Scientist: The target is a transposon-transfer assisting family protein from Ruminococcus. Its site is largely helical, with hydrophobic side chains among acidic ones and some adjoining loops. The binder is an antibody Fv.

The target sequence is: MKDFTVEELNFLCILRDIDRKDTINNIVEATPYIADDDVRKIGERLLVTLETMTDAEYNDISFDETFEE

The starting design is: VH: QVQLVQSGAEVKKPGSSVKVSCKASGYTFTSYHISWVRQAPGQGLEWIGGIRPRSGIINYNAKFQGRVTITVDKSTTTAYMELSSLRSEDTAVYFCARAPYPGILFGMDVWGQGTTVTVSS VL: DIQMTQSPSSLSASVGDRVTITCKASQSVLSLLAWYQQKPGKAPKFLIYAASTRASGVPDRFSGSGSGTDFTLTISSLQPEDFATYFCQQYFSRSQTFGQGTKLEIK

In silico complex, binder last:
Amino acid sequence: MKDFTVEELNFLCILRDIDRKDTINNIVEATPYIADDDVRKIGERLLVTLETMTDAEYNDISFDETFEE
Amino acid sequence: QVQLVQSGAEVKKPGSSVKVSCKASGYTFTSYHISWVRQAPGQGLEWIGGIRPRSGIINYNAKFQGRVTITVDKSTTTAYMELSSLRSEDTAVYFCARAPYPGILFGMDVWGQGTTVTVSS
Amino acid sequence: DIQMTQSPSSLSASVGDRVTITCKASQSVLSLLAWYQQKPGKAPKFLIYAASTRASGVPDRFSGSGSGTDFTLTISSLQPEDFATYFCQQYFSRSQTFGQGTKLEIK
């Protein structure tokens, strides 16, 4: 399925919403406030991934997977 | 004007629970995350958890998982944090704070005044 | 959790001095780092976000820098109202953490 980097998963977990479309909207709304190129690139990669997946694939993402913290 | 106004000081016995309220005004409540942070006397800041009022999605600090419940009431634009099974080390000032939407990008821009919770035998 | 370690724990300085406070993360937080000022008995005040962007209304004598694991807060010309404790905070992970604080005392 989808393998997210640690950075992508963290970003996604914080901006996630109930469904894929709302999560996409959250990332789009964040973009004008991203000055850091590395953070912006994470957002851009996530948008591409989220826009190309199905709603079913989105619903299968595990947000319970955490780092060893 | 944007404000977060918290409920008043509490004195509690070990083993009991406390519920702190945080009334938001002056902004669109569902457009900001609400986080809870505590500060024990003479100590630093400790993040407890946060909630997205629009969706109800909650993240908890694992240290508090199982003892803390964070909720919102959108109709009164109020957030709540309830901490159960209180111990003396839970004595602290408890703050609510909002984070601009999208919250990850800005940190906590407006803070409540703090609520002192004292847990003593 | 990502540990945030500040240095020094305290310092004393005179009005007009340039001071630098550092914050070190146990792993990369990219540039998702904020700085707060807290005076005794008050809630923290938002100073810096995204490592280097000043919050609205913050004087330009406050500046932040760094990315990854090493961050600094600089006050270029210390004023009497700047005595306070300063905290860094990472908001990269969903389990957010703060540095232990740096107490700045004015001589």

Colleague: All the structures and outcomes here are computed predictions about the interface, not measurements. Binder residues carry HC or LC for the heavy or light chain, and the rest are the target's. Numbering runs sequentially along each chain. Each mutant is compared with the baseline, the best design so far.

Scientist: What does LC S93→N do in CDR-L3?

Colleague: It comes out level with the baseline. The serine only grazes target N10 and I14, and the asparagine cannot be placed reliably, so there is little to interpret. Serine stays.

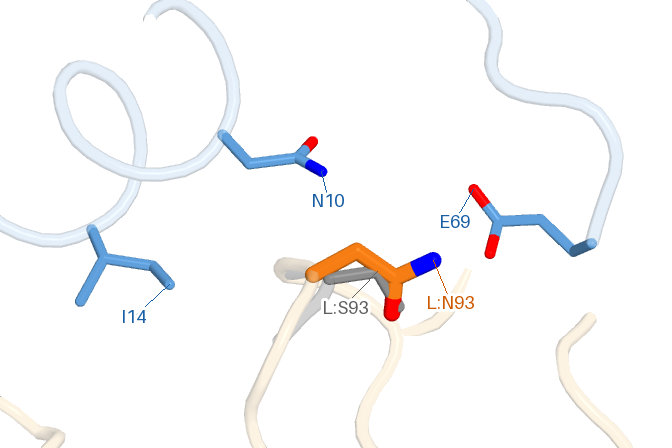
LC S93→N near target N10, I14 and E69, with the old side chain gray, the new one orange and target residues blue. Only one of the repeated predictions is pictured each time, with dashes for its possible hydrogen bonds; some don't hold up in repeat predictions, and the text doesn't count them.

Scientist: And its neighbor, LC R94→Y?

Colleague: The prediction is about even, so arginine stays. It lies against target C13 and hydrogen bonds to the F63 backbone, but sits near the like charge of R16. Tyrosine keeps C13, rests on F67 and bonds to that backbone instead. With contacts also gained and lost elsewhere, this may be an even trade.

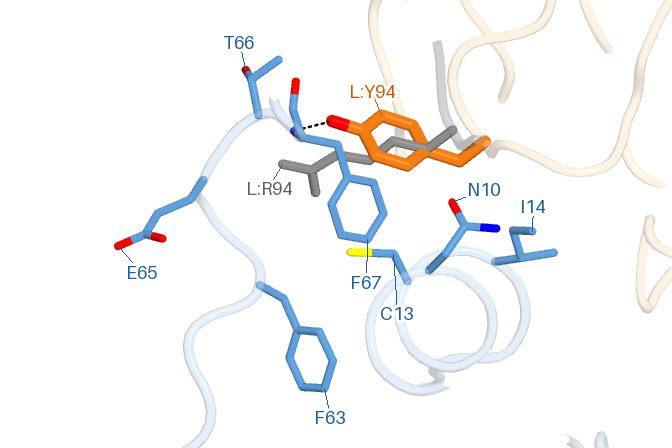
LC R94→Y with target C13, F63 and F67.

Scientist: What about HC S55→D in CDR-H2?

Colleague: That mutant comes out behind and is dropped. Serine sits against target I18, while the aspartate has no dependable position. An acid might be unwelcome near I18 and the acidic D17, but that is only an inference.

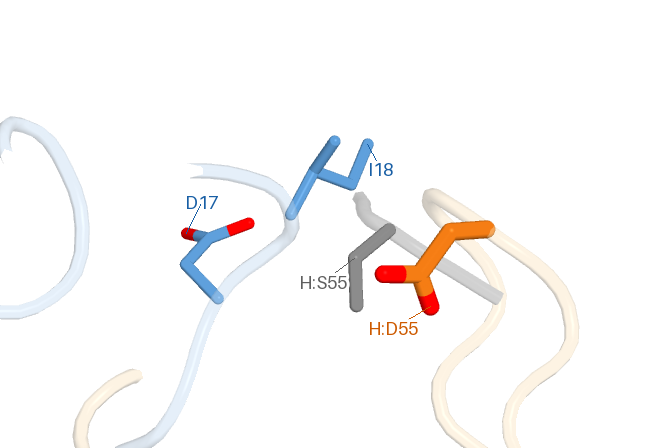
HC S55→D beside target D17 and I18.

Scientist: How does HC R52→Y fare in that loop?

Colleague: It ties, and the baseline stands. Arginine hydrogen bonds to the backbone of target C13, I14 and R16 and lies along I14, L15 and R16. Tyrosine merely brushes D17 and N26. The contacts don't explain why losing so much costs so little.

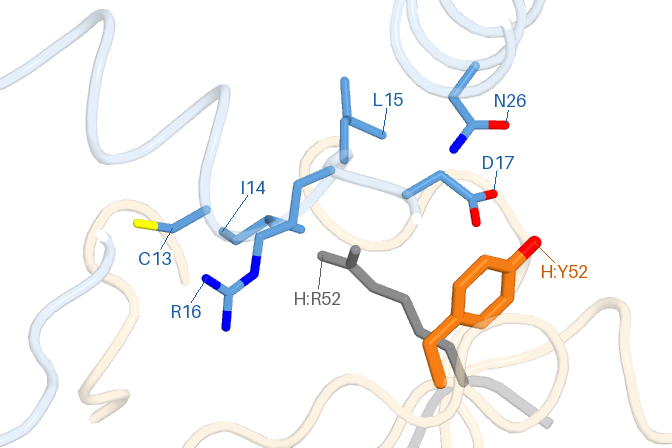
HC R52→Y with target C13 through D17, and N26.

Scientist: In CDR-H3, what happens with HC P102→L?

Colleague: It lands neither ahead nor behind. Proline touches target E29, and the larger leucine also reaches L15, N26 and A30. HC R54 loses its hydrogen bond to N26, however, which may offset the added packing. Proline is retained.

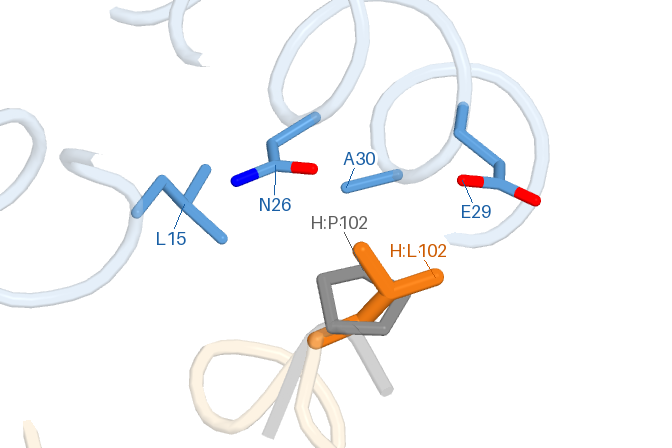
HC P102→L among target L15, N26, E29 and A30.

Scientist: And HC Y101→L, next to it?

Colleague: This one is level too, so tyrosine remains. Leucine cannot make the tyrosine's hydrogen bond to target N26 and finds no lasting contact. HC P102 picks up packing against L15, perhaps in compensation.

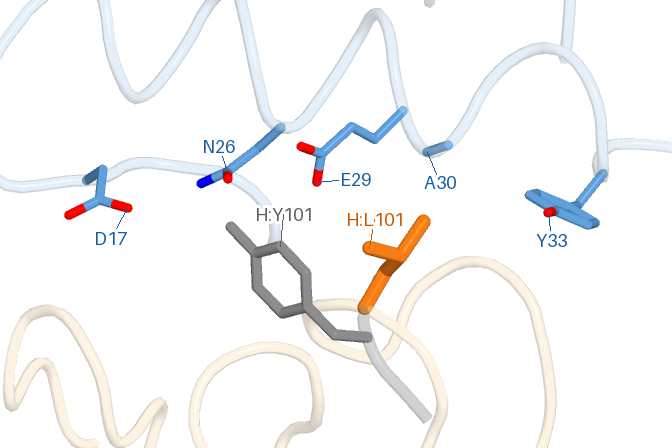
HC Y101→L with target N26, E29, A30 and Y33.

Scientist: Further along CDR-H3, what does HC F106→L give?

Colleague: Much the same prediction as the baseline, which is kept. Both side chains rest against target Y33, so that contact seems not to need an aromatic ring. The salt bridge from HC R54 to D17 disappears without an evident cost.

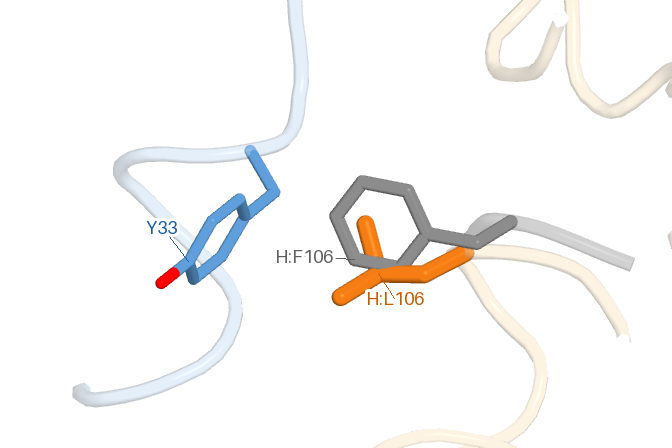
HC F106→L beside target Y33.

Scientist: What about HC F106→Y?

Colleague: It also draws level and is not adopted. Tyrosine has no consistent contact with target Y33 or anything else on the target, while HC P102 gains L15. Together, these substitutions suggest that this position contributes little.

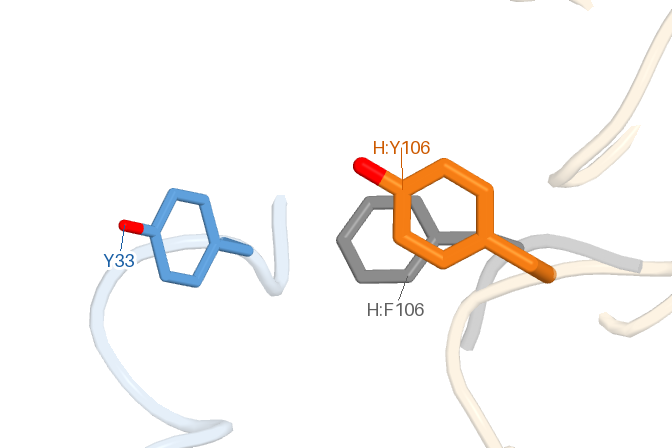
HC F106→Y beside target Y33.

Scientist: Back in CDR-L3, how does LC F92→Y do?

Colleague: It comes out even. Phenylalanine lies against target E7 and N10, and tyrosine keeps only N10. The added hydroxyl finds no hydrogen bond to the target, and phenylalanine stays.

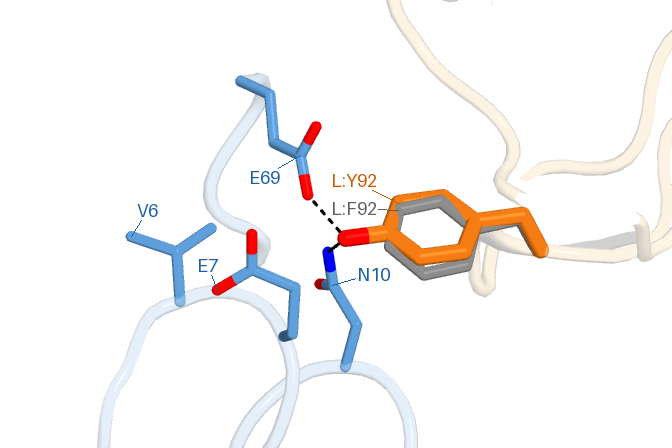
LC F92→Y near target V6, E7 and N10.

Scientist: And LC L30→Y in CDR-L1?

Colleague: That comes out ahead in the prediction and becomes the baseline. Leucine touches just target V39, whereas tyrosine spreads across E7, D36, D38, V39 and I42. A ring with a polar tip plausibly suits this patch, where hydrophobic residues lie among acids. Backbone hydrogen bonds also appear from HC I58 to R16, LC S31 to D36 and LC F92 to N10, although HC R54 loses its salt bridge to D17.

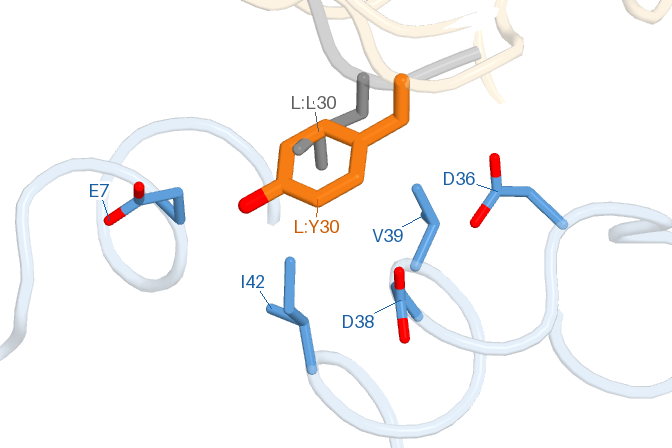
LC L30→Y with target E7, D36, D38, V39 and I42.

Scientist: What does HC I57→L do in CDR-H2?

Colleague: It falls behind, so isoleucine is kept. Both isomers lie against target R16 and D17, and HC R52 even gains a salt bridge to D17. But LC F92 and LC R94 lose their backbone hydrogen bonds to N10. The changed branching may shift how the whole binder sits, since the local contacts offer no explanation.

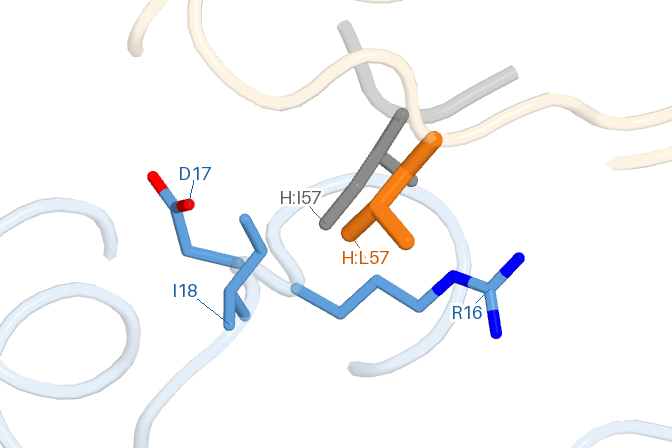
HC I57→L beside target R16, D17 and I18.

Scientist: How about HC G103→T in CDR-H3?

Colleague: The mutant moves ahead and is carried forward. Glycine makes no stable contact, and threonine only skims target I14. More happens nearby: HC Y101 gains hydrogen bonds to the backbone of L15 and R16, and HC R52 forms a salt bridge with D17. Replacing flexible glycine with a branched residue may hold the loop in a shape that positions its neighbors better.

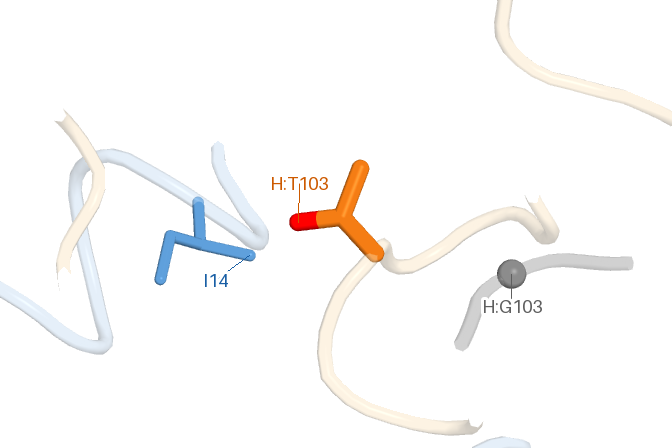
HC G103→T near target I14, with the old binder laid onto the new pose.

Scientist: What happens with HC R52→N?

Colleague: The prediction puts it behind, and arginine stays. In this baseline, arginine pairs with target D17 and hydrogen bonds to N26, while the shorter, neutral asparagine holds on to nothing. HC Y101 also loses its bond to the R16 backbone, HC I104 its packing on I14, and LC F92 its bond to N10. Tyrosine is tolerated here in the starting design, so size or context may matter as much as charge.

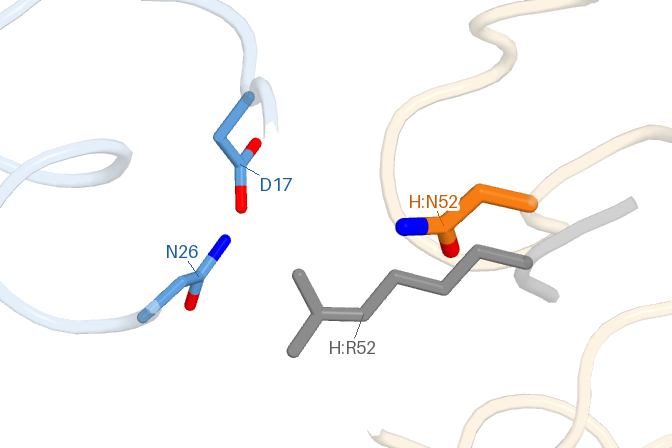
HC R52→N with target D17 and N26.

Scientist: And HC L105→I in CDR-H3?

Colleague: It finishes level, leaving leucine in place. Leucine covers target Y33 and I34, and isoleucine keeps only Y33. Elsewhere LC R94 gains a hydrogen bond to the F63 backbone, which may balance the loss.

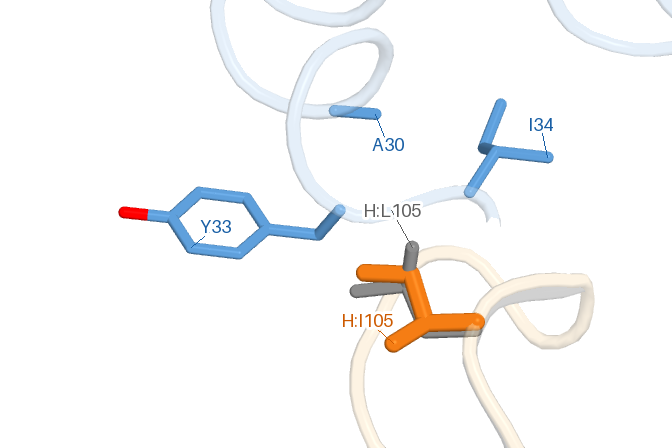
HC L105→I near target A30, Y33 and I34.

Scientist: What does LC R94→Y do on this baseline?

Colleague: Here it comes out ahead and is adopted. Both residues make a backbone hydrogen bond to target N10 and lie against C13 and I14. Tyrosine adds packing on F67 and a hydrogen bond to its backbone. That apparently outweighs HC Y101 losing its R16 bond and N26 packing, and LC S31 its D36 packing. In the starting design this substitution gives up a bond to F63, but here arginine has none to give up, which could explain the different outcomes.

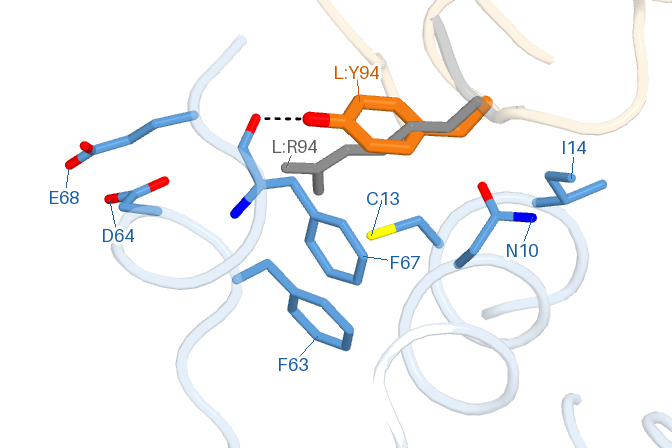
LC R94→Y with target N10, C13, I14 and F67.

Scientist: In CDR-L1, how does LC Y30→W fare?

Colleague: It comes out far behind, so tyrosine remains. Tryptophan still touches target E7, V39 and I42 and adds F11, but loses the hydrogen bond to E7 and the packing against D36 and D38. HC Y101 also loses its bond to the I14 backbone, HC I104 its contact with I34, and LC F92 its contact with I42, while HC R52 gains a bond to the R16 backbone. The bulkier ring may unsettle the fit across the site.

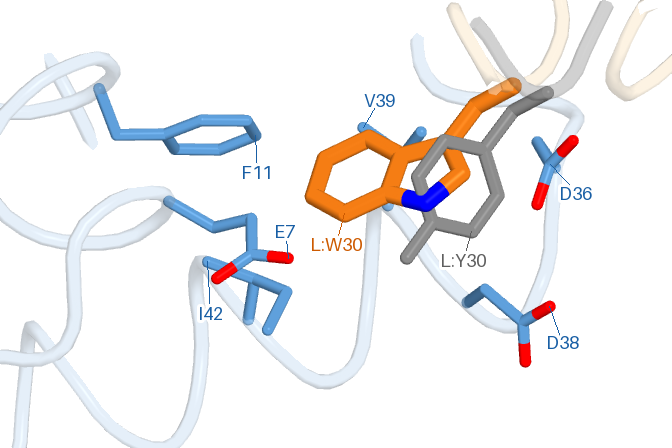
LC Y30→W among target E7, F11, D36, D38, V39 and I42.

Scientist: What about LC F92→Y on the current baseline?

Colleague: Again it is a tie, and phenylalanine is kept. The backbone hydrogen bond to target N10 survives, but the packing against E7 and I42 goes, and LC Y30 loses its hold on E7. The contacts don't show why those losses are tolerated.

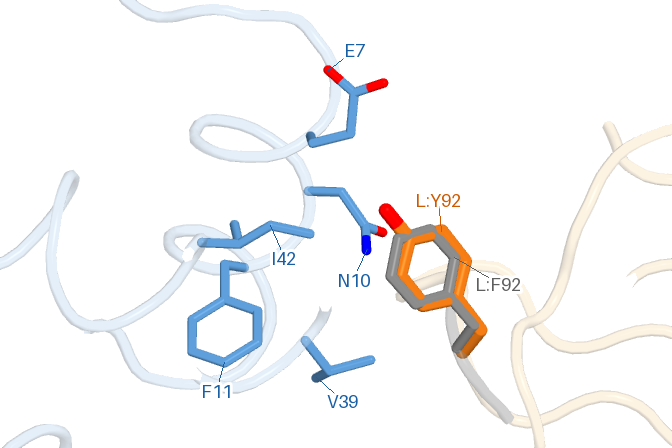
LC F92→Y with target E7, N10 and I42.

Scientist: And LC Y30→N?

Colleague: That mutant ends up behind and is set aside. Asparagine touches target D36 and V39 but gives up D38, I42 and E7, including the hydrogen bond. LC F92 trades E7 for V39, and HC Y101 loses its bond to N26. Polarity without the ring's reach seems insufficient here.

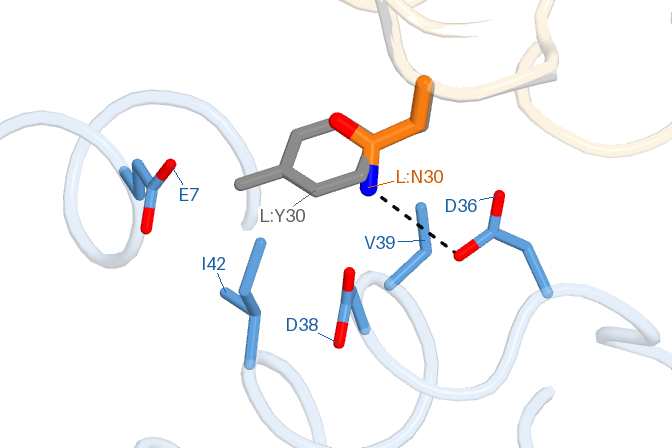
LC Y30→N with target E7, D36, D38, V39 and I42.

Scientist: Which design is best overall?

Colleague: The one combining LC L30→Y, HC G103→T and LC R94→Y. It comes out far ahead of the start in the prediction, with moderate confidence in its modelled interface.

Its sequence is: VH: QVQLVQSGAEVKKPGSSVKVSCKASGYTFTSYHISWVRQAPGQGLEWIGGIRPRSGIINYNAKFQGRVTITVDKSTTTAYMELSSLRSEDTAVYFCARAPYPTILFGMDVWGQGTTVTVSS VL: DIQMTQSPSSLSASVGDRVTITCKASQSVYSLLAWYQQKPGKAPKFLIYAASTRASGVPDRFSGSGSGTDFTLTISSLQPEDFATYFCQQYFSYSQTFGQGTKLEIK

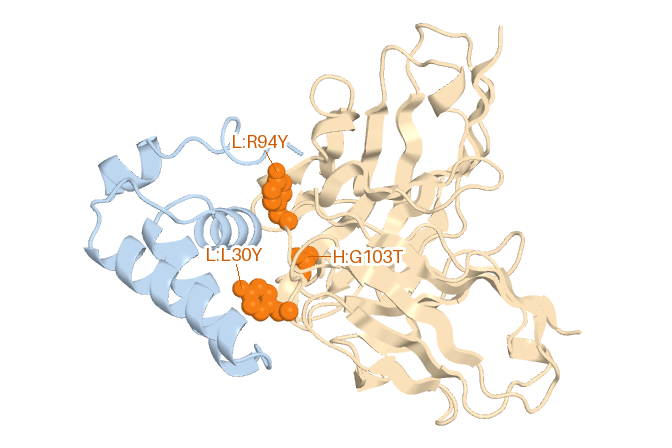
The whole final complex, with the target pale blue, the binder pale orange and the side chains that differ from the start as orange spheres.

Scientist: So what does this target want from a binder?

Colleague: The predictions favor tyrosine at LC 30, spanning target V39, I42 and the surrounding acids. With that in place they favor threonine over glycine at HC 103, probably for loop shape, and with both in place, tyrosine at LC 94, reaching from C13 and I14 to F67.

The rest of the modelled interface uses hydrophobic side chains, with HC I104 on F11, I14 and I34, HC L105 on Y33 and I34, LC L32 on V39 and LC F92 on E7 and I42. Polar contacts accompany them: HC R52 pairs with D17, HC Y101 and HC N59 bond to the target backbone around I14, and the CDR-L3 backbone bonds to N10.

The predictions disfavor leucine, asparagine and especially tryptophan at LC 30, along with aspartate at HC 55, leucine at HC 57 and asparagine at HC 52. They appear to reward side chains that extend contact while leaving the other loops well seated.